# Substitutions in a minibinder against *Paenibacillus* signal peptidase I

The site considered here on signal peptidase I from *Paenibacillus* posed a problem of mixed chemistry. Along a helix and the neighbouring strands and loops, aliphatic side chains lay among acidic, basic and amide groups. A binder of 65 residues had to displace water from this surface while compensating any polar groups it buried.

Target sequence: MQDHKDIDQVIALTMEKRGWIDLPAQGMSMYPFIKKGDICRFIRVEASRLKKGDILLFRAGHGHLIAHRLSRIVMNNQQPHYLCKGDTNVTYDEWISQDQIIGRLIWKNRNGRLIQFTNLASSTWGWAILTLPQLSRLVQFYLVRSKLAKS

Starting binder sequence: SRQARIRRIRDLFKRFYERAADGENDGEYLRAARVWLDKLEEYLAEFSDADLERLDRIASRHRRQ

In silico complex, binder last:
Amino acid sequence: MQDHKDIDQVIALTMEKRGWIDLPAQGMSMYPFIKKGDICRFIRVEASRLKKGDILLFRAGHGHLIAHRLSRIVMNNQQPHYLCKGDTNVTYDEWISQDQIIGRLIWKNRNGRLIQFTNLASSTWGWAILTLPQLSRLVQFYLVRSKLAKS
Amino acid sequence: SRQARIRRIRDLFKRFYERAADGENDGEYLRAARVWLDKLEEYLAEFSDADLERLDRIASRHRRQ
């Protein structure tokens, strides 16, 4: 737990200084789009260039960094607010503001193969996940069964 | 000292990613993490001494816990 907060601070400072960072994925909340062990590159982008379907690296309300898919942007008193969710989650994260956004995913490297975020398959998956909440339930169910089968 | 700081910060990340491995079934994950740790040293080499000192204080503080 302490190491997680230290890691998040180092990641945030690196992004602040360089404008990009590569990170190994270790969670399953973006499965199967992002698998444990993928190397993901995040870049800093102006908030005005963010759009539905982007995967954002952001600071959650308690200081942890999360990488989830942007589902909705709303303007509240002329300030944008962003709603994200993990691809395997049926519930949404808490709303975040612009200053909590660290970066946006631009590509992933899986087993030495570079996969651009903008290819057709990736875009179709992002659209399906945000449009069909049942898909998130199915993937979550698959992961639970997969873990039970391995035990 | 600068190199020692970089190594301490790298070791923080190494412990974090190795602890997240779920047994021997995560061999592919661990290989990816080790490749990334080498890149992390390159990233850290570009930081100023002041930035590295700040990061090193974070890494050293939690080593005692």
């Amino acid at each position: 737990m302490q190491d997680h907060k230290d890691i998040d601070q180092v990641i945030a400072l690196t992004m602040e200084k360089r404008g990009w960072i590569d990170l190994p994925a270790q969670g399953m909340s973006m499965y199967p789009f992002i698998k444990k062990g993928d190397i993901c590159r995040f870049i800093r982008v102006e908030a005005s260039r963010l759009k539905k379907g982007d995967i954002l690296l952001f600071r959650a309300g308690h200081g942890h960094l999360i990488a989830h898919r942007l589902s909705r942007i709303v303007m509240n008193n002329q300030q944008p607010h962003y709603l994200c969710k993990g691809d395997t989650n049926v519930t949404y994260d808490e709303w975040i503001s612009q200053d909590q956004i660290i970066g946006r995913l631009i590509w992933k490297n899986r087993n030495g193969r570079l996969i651009q975020f903008t290819n057709l398959a990736s875009s179709t998956w992002g659209w399906a996940i945000l449009t069909l909440p049942q898909l998130s339930r199915l993937v979550q169910f698959y992961l639970v069964r997969s873990k039970l089968a391995k035990s | 000292s600068r190199q020692a700081r970089i190594r301490r910060i790298r070791d923080l990340f190494k412990r974090f990613y190795e602890r997240a491995a779920d047994g021997e079934n995560d061999g592919e994950y661990l290989r990816a993490a080790r490749v990334w740790l080498d890149k992390l040293e390159e990233y850290l080499a570009e930081f100023s001494d002041a930035d590295l000192e700040r990061l090193d204080r974070i890494a050293s503080r939690h080593r005692r816990q």

All structures and binding effects described here were computed, and experiments would be needed to confirm them. Each mutant was made from, and compared with, the baseline, meaning the best design up to that point. Substitutions always refer to the binder. The first baseline was the starting design, which could not be placed reliably on the target.

## Y17F and Y43E

Y17F with Y43E left the design a weaker predicted binder. The pair removed a hydroxyl from helix 1 and exchanged an aromatic ring in helix 2 for a carboxylate. With no dependable model of either complex, the loss could not be traced to a contact.

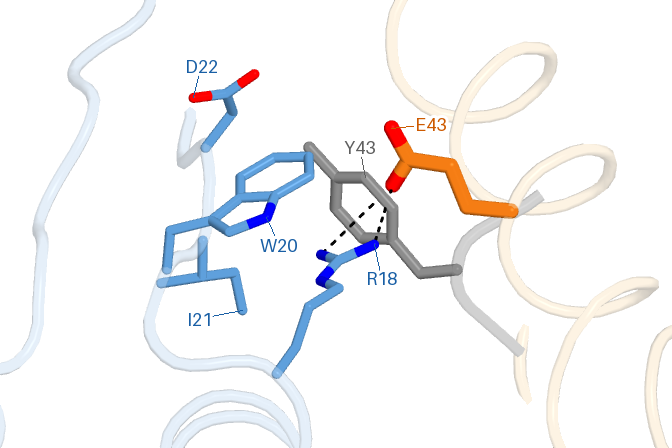
Position 43 in Y43E, with the old side chain in gray, the new one in orange, and target Arg18, Trp20, Ile21 and Asp22 in blue. In every panel, a dashed line is a polar contact in that particular model; the description keeps to bonds found in a majority of the models.

## Y29D and H62Y

What Y29D and H62Y did to predicted binding was weaken it. Helix 2 lost a ring and gained a short acid that generally suits helices poorly, while helix 3 received a larger ring. The binding mode remained uncertain, and the two effects could not be separated.

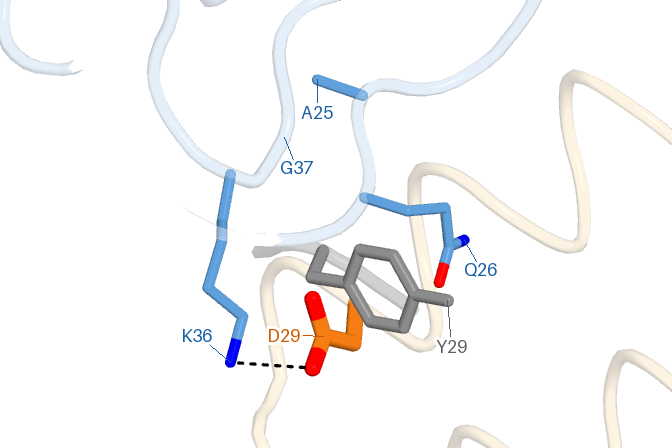
Y29D beside target Ala25, Gln26, Lys36 and Gly37.

## L12A and Y43E

Relative to the baseline, L12A with Y43E was expected to bind worse. No reliable placement emerged. Glu43 had now appeared in two weaker mutants, suggesting that charge was unwelcome there, although the shortening of Leu12 in helix 1 might also have contributed.

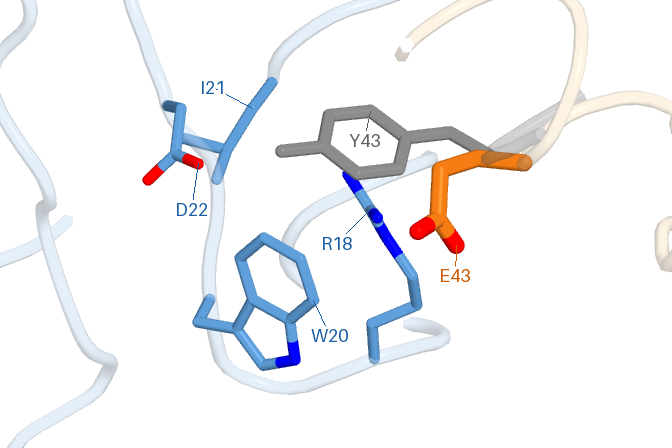
Y43E with target Arg18, Trp20, Ile21 and Asp22.

## Y17L

Next to the baseline, the Y17L mutant was predicted to bind the target worse. Leucine kept this helix 1 position hydrophobic but lacked both the flat ring and the hydroxyl of tyrosine. The complex was too uncertain to show which feature mattered.

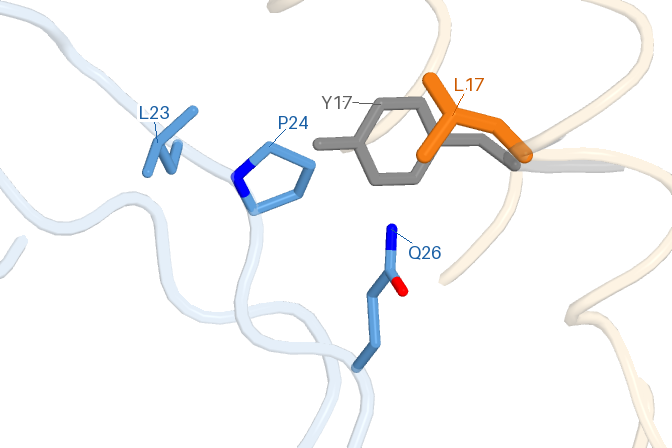
Y17L near target Leu23, Pro24 and Gln26.

## E28A and L55M

As a result of E28A and L55M, computed affinity was neither appreciably gained nor lost. Removing an acid from helix 2 and placing a more flexible hydrophobic chain in helix 3 left the binding mode unresolved. Neither substitution was retained at this stage.

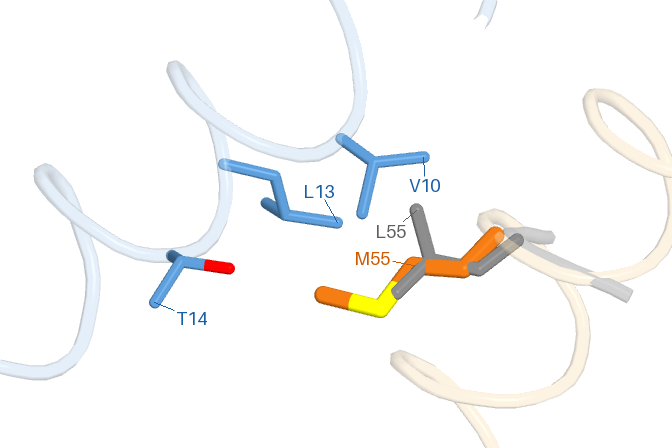
L55M with target Val10, Leu13 and Thr14.

## K39Y and F47N

K39Y with F47N made for a weaker binder in the calculations. A lysine in helix 2 became aromatic, while a loop phenylalanine became small and polar. Loss of nonpolar surface in the loop was a plausible cause, but there were no trustworthy contacts to check it against.

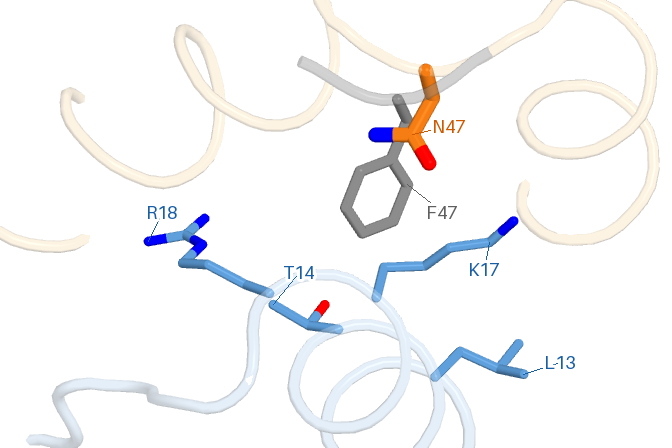
F47N beside target Leu13, Thr14, Lys17 and Arg18.

## Y17F

The effect of Y17F alone was to weaken predicted binding. Since phenylalanine kept the ring, and leucine had also fared worse, the hydroxyl of binder Tyr17 appeared to be useful. The poorly defined complex revealed no partner for it.

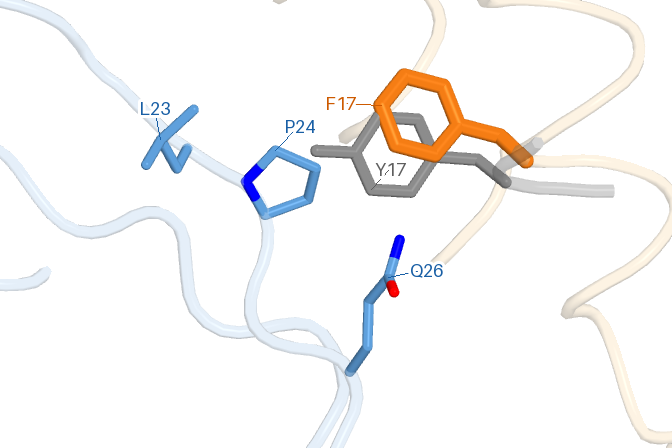
Y17F near target Leu23, Pro24 and Gln26.

## I9T

Relative to the baseline, I9T was expected to bind about the same. Threonine preserved the branched shape of isoleucine in helix 1 while adding polarity. The binder still had no settled position on the target, and the starting design remained the baseline.

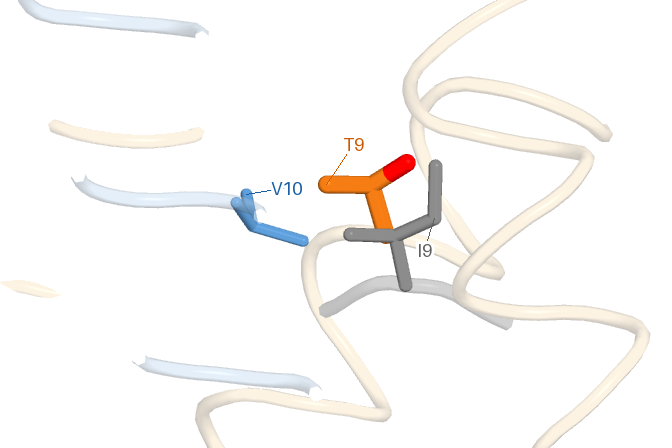
I9T with target Val10.

## Y43F and L55M

Next to the baseline, the mutant carrying Y43F and L55M was predicted to bind far better, and it became the new baseline. The complex could now be modelled with confidence. Binder Phe43 lay against target Thr14, Arg18 and Trp20, while binder Met55 rested on Val10, Leu13 and Thr14 of the target helix.

Phenylalanine could plausibly cover the nonpolar parts of its neighbours without the cost of burying a hydroxyl. L55M had made little difference alongside E28A, which pointed toward Y43F, but the two substitutions might have acted together.

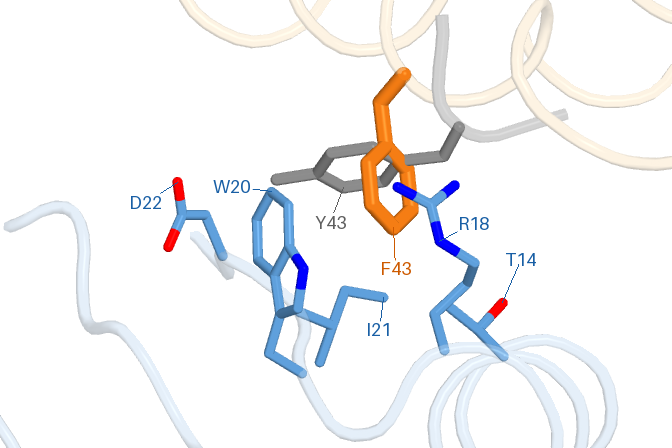
Y43F among target Thr14, Arg18, Trp20, Ile21 and Asp22.

## F43R

As a result of F43R, a great deal of predicted affinity was lost. Whereas the phenyl ring had nestled against target Thr14, Arg18 and Trp20, the mutant could no longer be positioned reliably. Arginine would have brought a like charge close to target Arg18. Because the glutamate mutants had also been weaker, however, the broader inference was that this position disfavored charge of either sign.

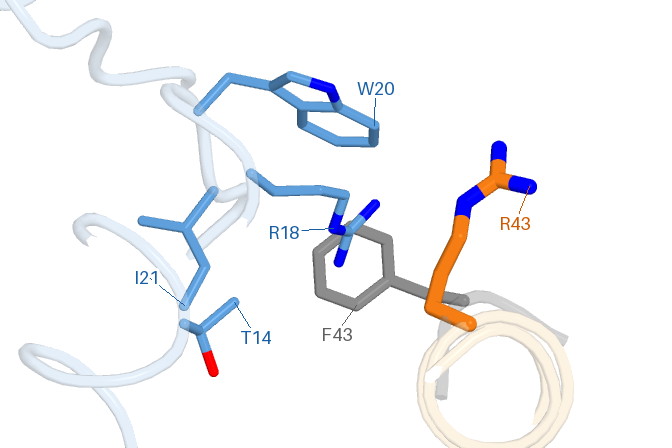
F43R with target Thr14, Arg18, Trp20 and Ile21.

## F16I

F16I left the design a far weaker predicted binder. Phe16 in helix 1 had spanned target His4, Ile7 and Gln26, linking the target helix to a loop, and with isoleucine the binding mode became uncertain. A shorter, branched side chain probably could not cover the same area, despite being hydrophobic.

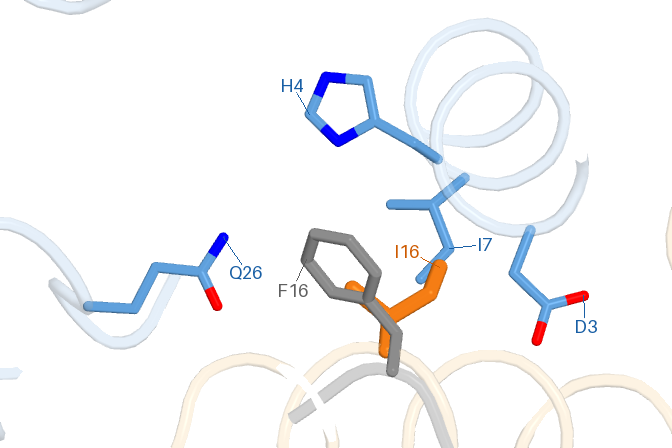
F16I, with the mutant laid onto the earlier design's pose, beside target Asp3, His4, Ile7 and Gln26.

## R15M and F43Y

What R15M and F43Y did to computed binding was weaken it severely. Methionine removed the charge with which binder Arg15 had paired with target Asp3, and tyrosine returned a hydroxyl to the ring lying against target Thr14, Arg18 and Trp20. The complex again lost definition. This agreed with a need for a nonpolar ring at position 43, although the missing salt bridge confounded the comparison.

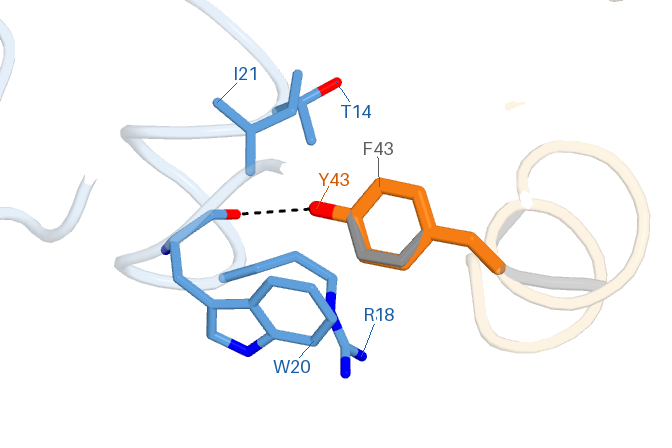
F43Y with target Thr14, Arg18, Trp20 and Ile21.

## A33V

Relative to the baseline, A33V was expected to bind better, and it was carried forward. Ala33 in helix 2 had made no persistent contact, whereas valine reached target Pro24. Elsewhere, binder Phe43 gained contact with target Ile21, and binder Glu28 lost a hydrogen bond to target Asn111. The added methyl groups probably filled a gap beside the proline ring, with the new packing outweighing the lost bond.

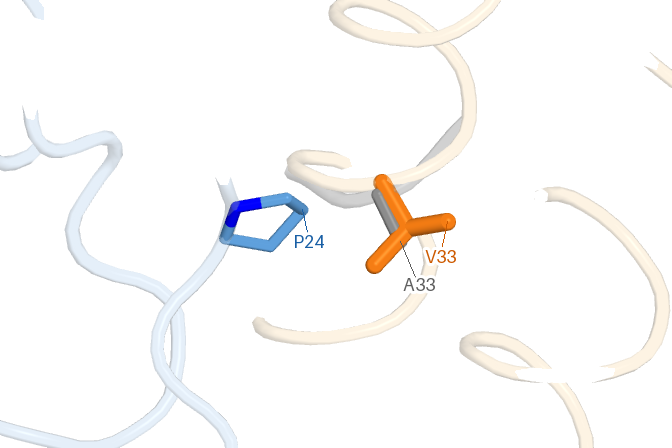
A33V beside target Pro24.

## F16Y and R54E

Next to the baseline, the mutant with F16Y and R54E bound about equally well in the calculations and was not adopted. Tyr16 kept the contacts with target His4, Ile7 and Gln26 and added hydrogen bonding to Gln26, partly through the backbone. In helix 3, Glu54 still touched target Leu13 and removed the positive charge that Arg54 had held near target Lys17.

Both changes looked favorable, so the contacts did not explain the absence of a gain. The tolerance of tyrosine, unlike isoleucine, did fit a need for a ring at position 16.

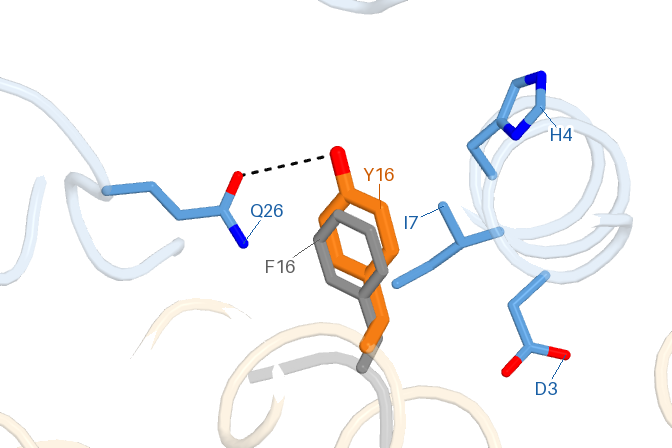
F16Y with target Asp3, His4, Ile7 and Gln26.

## F13M and H62S

As a result of F13M and H62S, predicted affinity was lost. Phe13 in helix 1 had covered target Ile7, Val10 and Ile11, but methionine reached only Ile7. Ser62 lay against target Asp6 and hydrogen-bonded to it, where His62 had only grazed it.

Binder Glu28 regained its bond to target Asn111, but binder Leu12 and Arg15 lost their contacts with target Asp3, as did Phe43 with target Ile21. Reduced coverage of the aliphatic patch was a likely cause, though neither substitution was tested alone.

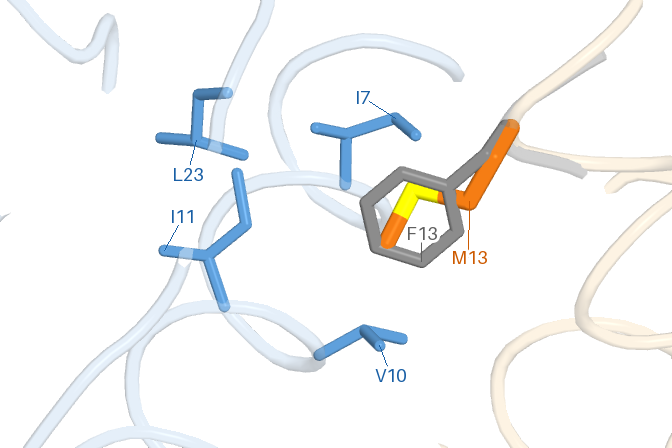
F13M near target Ile7, Val10, Ile11 and Leu23.

## F13V and F47Y

F13V with F47Y left a far weaker binder in the model. Valine kept none of the steady contacts that Phe13 had made with target Ile7, Val10 and Ile11. Tyr47 retained the packing of Phe47 against target Thr14 and Lys17 and hydrogen-bonded to the backbone of Leu13 and Thr14, but lost Arg18.

Binder His62 gained packing and a hydrogen bond with target Asp3, while binder Leu12 parted from target Asp3 and Asp6 and the Arg15 salt bridge disappeared. As in the preceding mutant, new hydrogen bonds apparently failed to make up for lost packing.

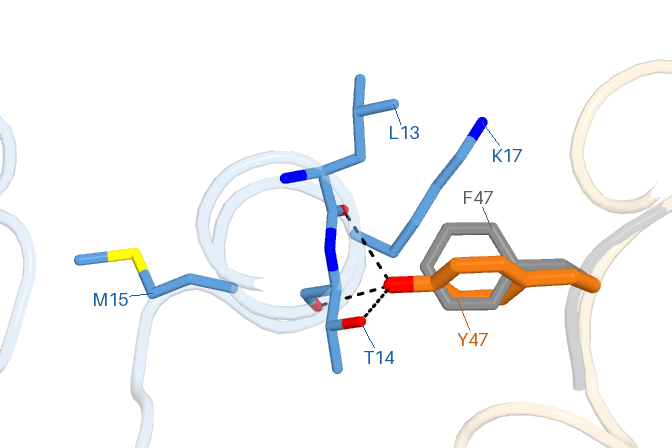
F47Y, with the old binder laid onto the new pose, beside target Leu13, Thr14, Met15 and Lys17.

## D22N and Q65F

The effect of D22N and Q65F was to leave predicted binding much as it was, and neither was kept. Loop residue 22 only brushed target Lys36, whether as acid or amide, and terminal residue 65 made no lasting contact in either form. Both seemed too peripheral to matter.

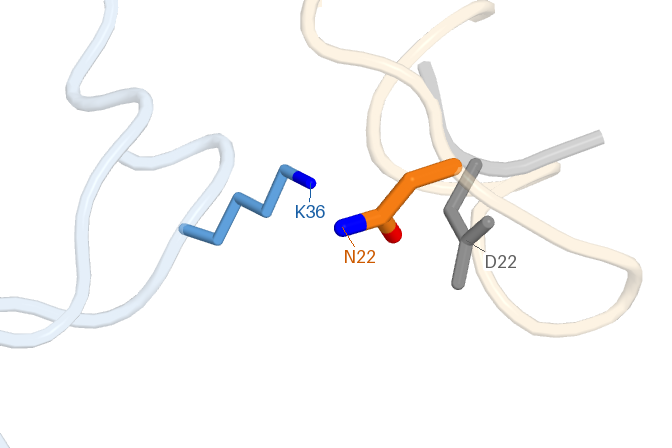
D22N near target Lys36.

## A59L

Relative to the baseline, A59L was expected to bind about the same, so the baseline stood. Ala59 in helix 3 had no stable target contact, whereas leucine reached target Asp6, Ile7 and Val10. At the same time, binder Leu12 lost its contacts with target Asp3, Asp6 and Ile7. The two leucines appeared to compete for one stretch of helix.

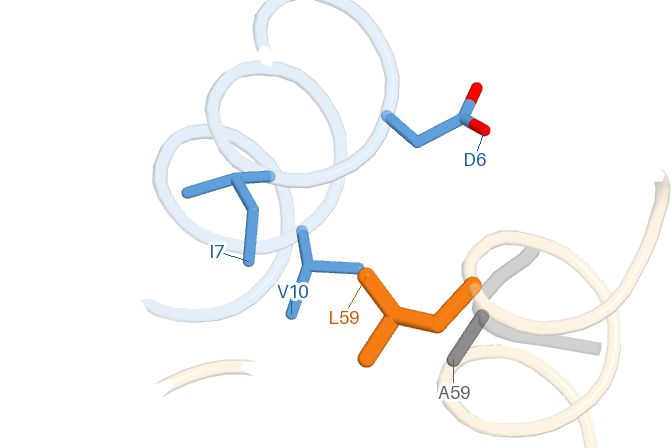
A59L with target Asp6, Ile7 and Val10.

## L12A and A59L

Next to the baseline, the mutant combining L12A and A59L was predicted to bind better, and both substitutions were kept. Leu59 again reached target Asp6, Ile7 and Val10. Ala12 only skimmed target Ile7, where Leu12 had lain against Asp3, Asp6 and Ile7, and the salt bridge from binder Arg15 to target Asp3 was lost.

Because A59L alone had been neutral, L12A made the difference in this background, probably by making room for Leu59. Its earlier appearance in a weaker mutant had been alongside Glu43 and without that leucine.

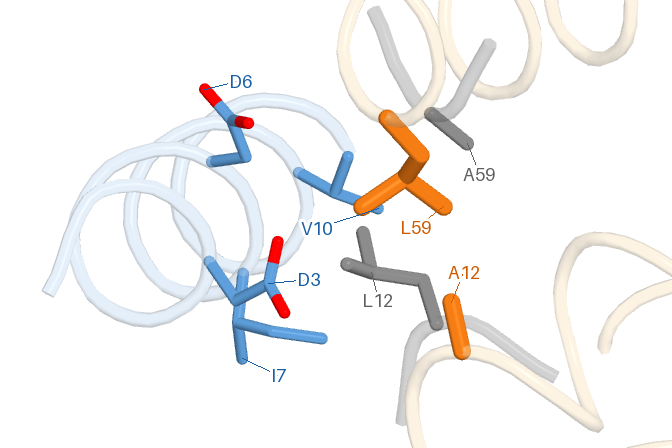
L12A and A59L with target Asp3, Asp6, Ile7 and Val10.

## The design carrying L12A, A33V, Y43F, L55M and A59L

This last baseline was the best of the series. It was predicted to bind far better than the starting design, and its interface was modelled with confidence.

Final binder sequence: SRQARIRRIRDAFKRFYERAADGENDGEYLRAVRVWLDKLEEFLAEFSDADLERMDRILSRHRRQ

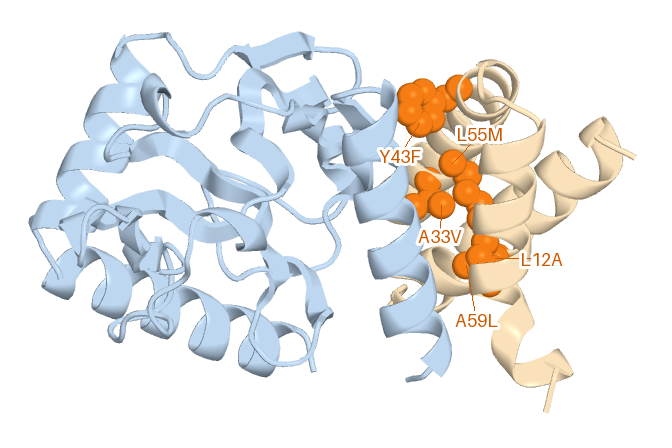
The whole final complex, with the target in pale blue, the binder in pale orange and the side chains that differ from the start as orange spheres.

## What the predictions favored

The predictions favored close nonpolar coverage of the target helix. Binder Phe13, Met55, Ile58 and Leu59 shared the surface formed by target Ile7, Val10, Ile11 and Leu13, with Leu59 helping when position 12 was small. Position 16 suited an aromatic ring, either phenylalanine or tyrosine, while phenylalanines at 43 and 47 covered target Thr14 and Arg18.

On the adjoining strand, binder Tyr17, Val33 and Trp36 met target Pro24, with valine preferred to alanine at 33 and, in the starting background, tyrosine preferred at 17. Salt bridges joined binder Arg19, Asp26, Glu46, Asp51 and Arg61 to target Asp3, Lys36, Arg18, Lys17 and Asp6, respectively, although their contributions were not tested.

The predictions argued against charge at position 43 and loss of the ring at 16. On the evidence of paired substitutions only, they also disfavored a hydroxyl at 43, smaller residues at 13 and more polar ones at 47. Added hydrogen bonds brought no evident gain, whereas the favored designs fitted nonpolar side chains to the target without crowding one another.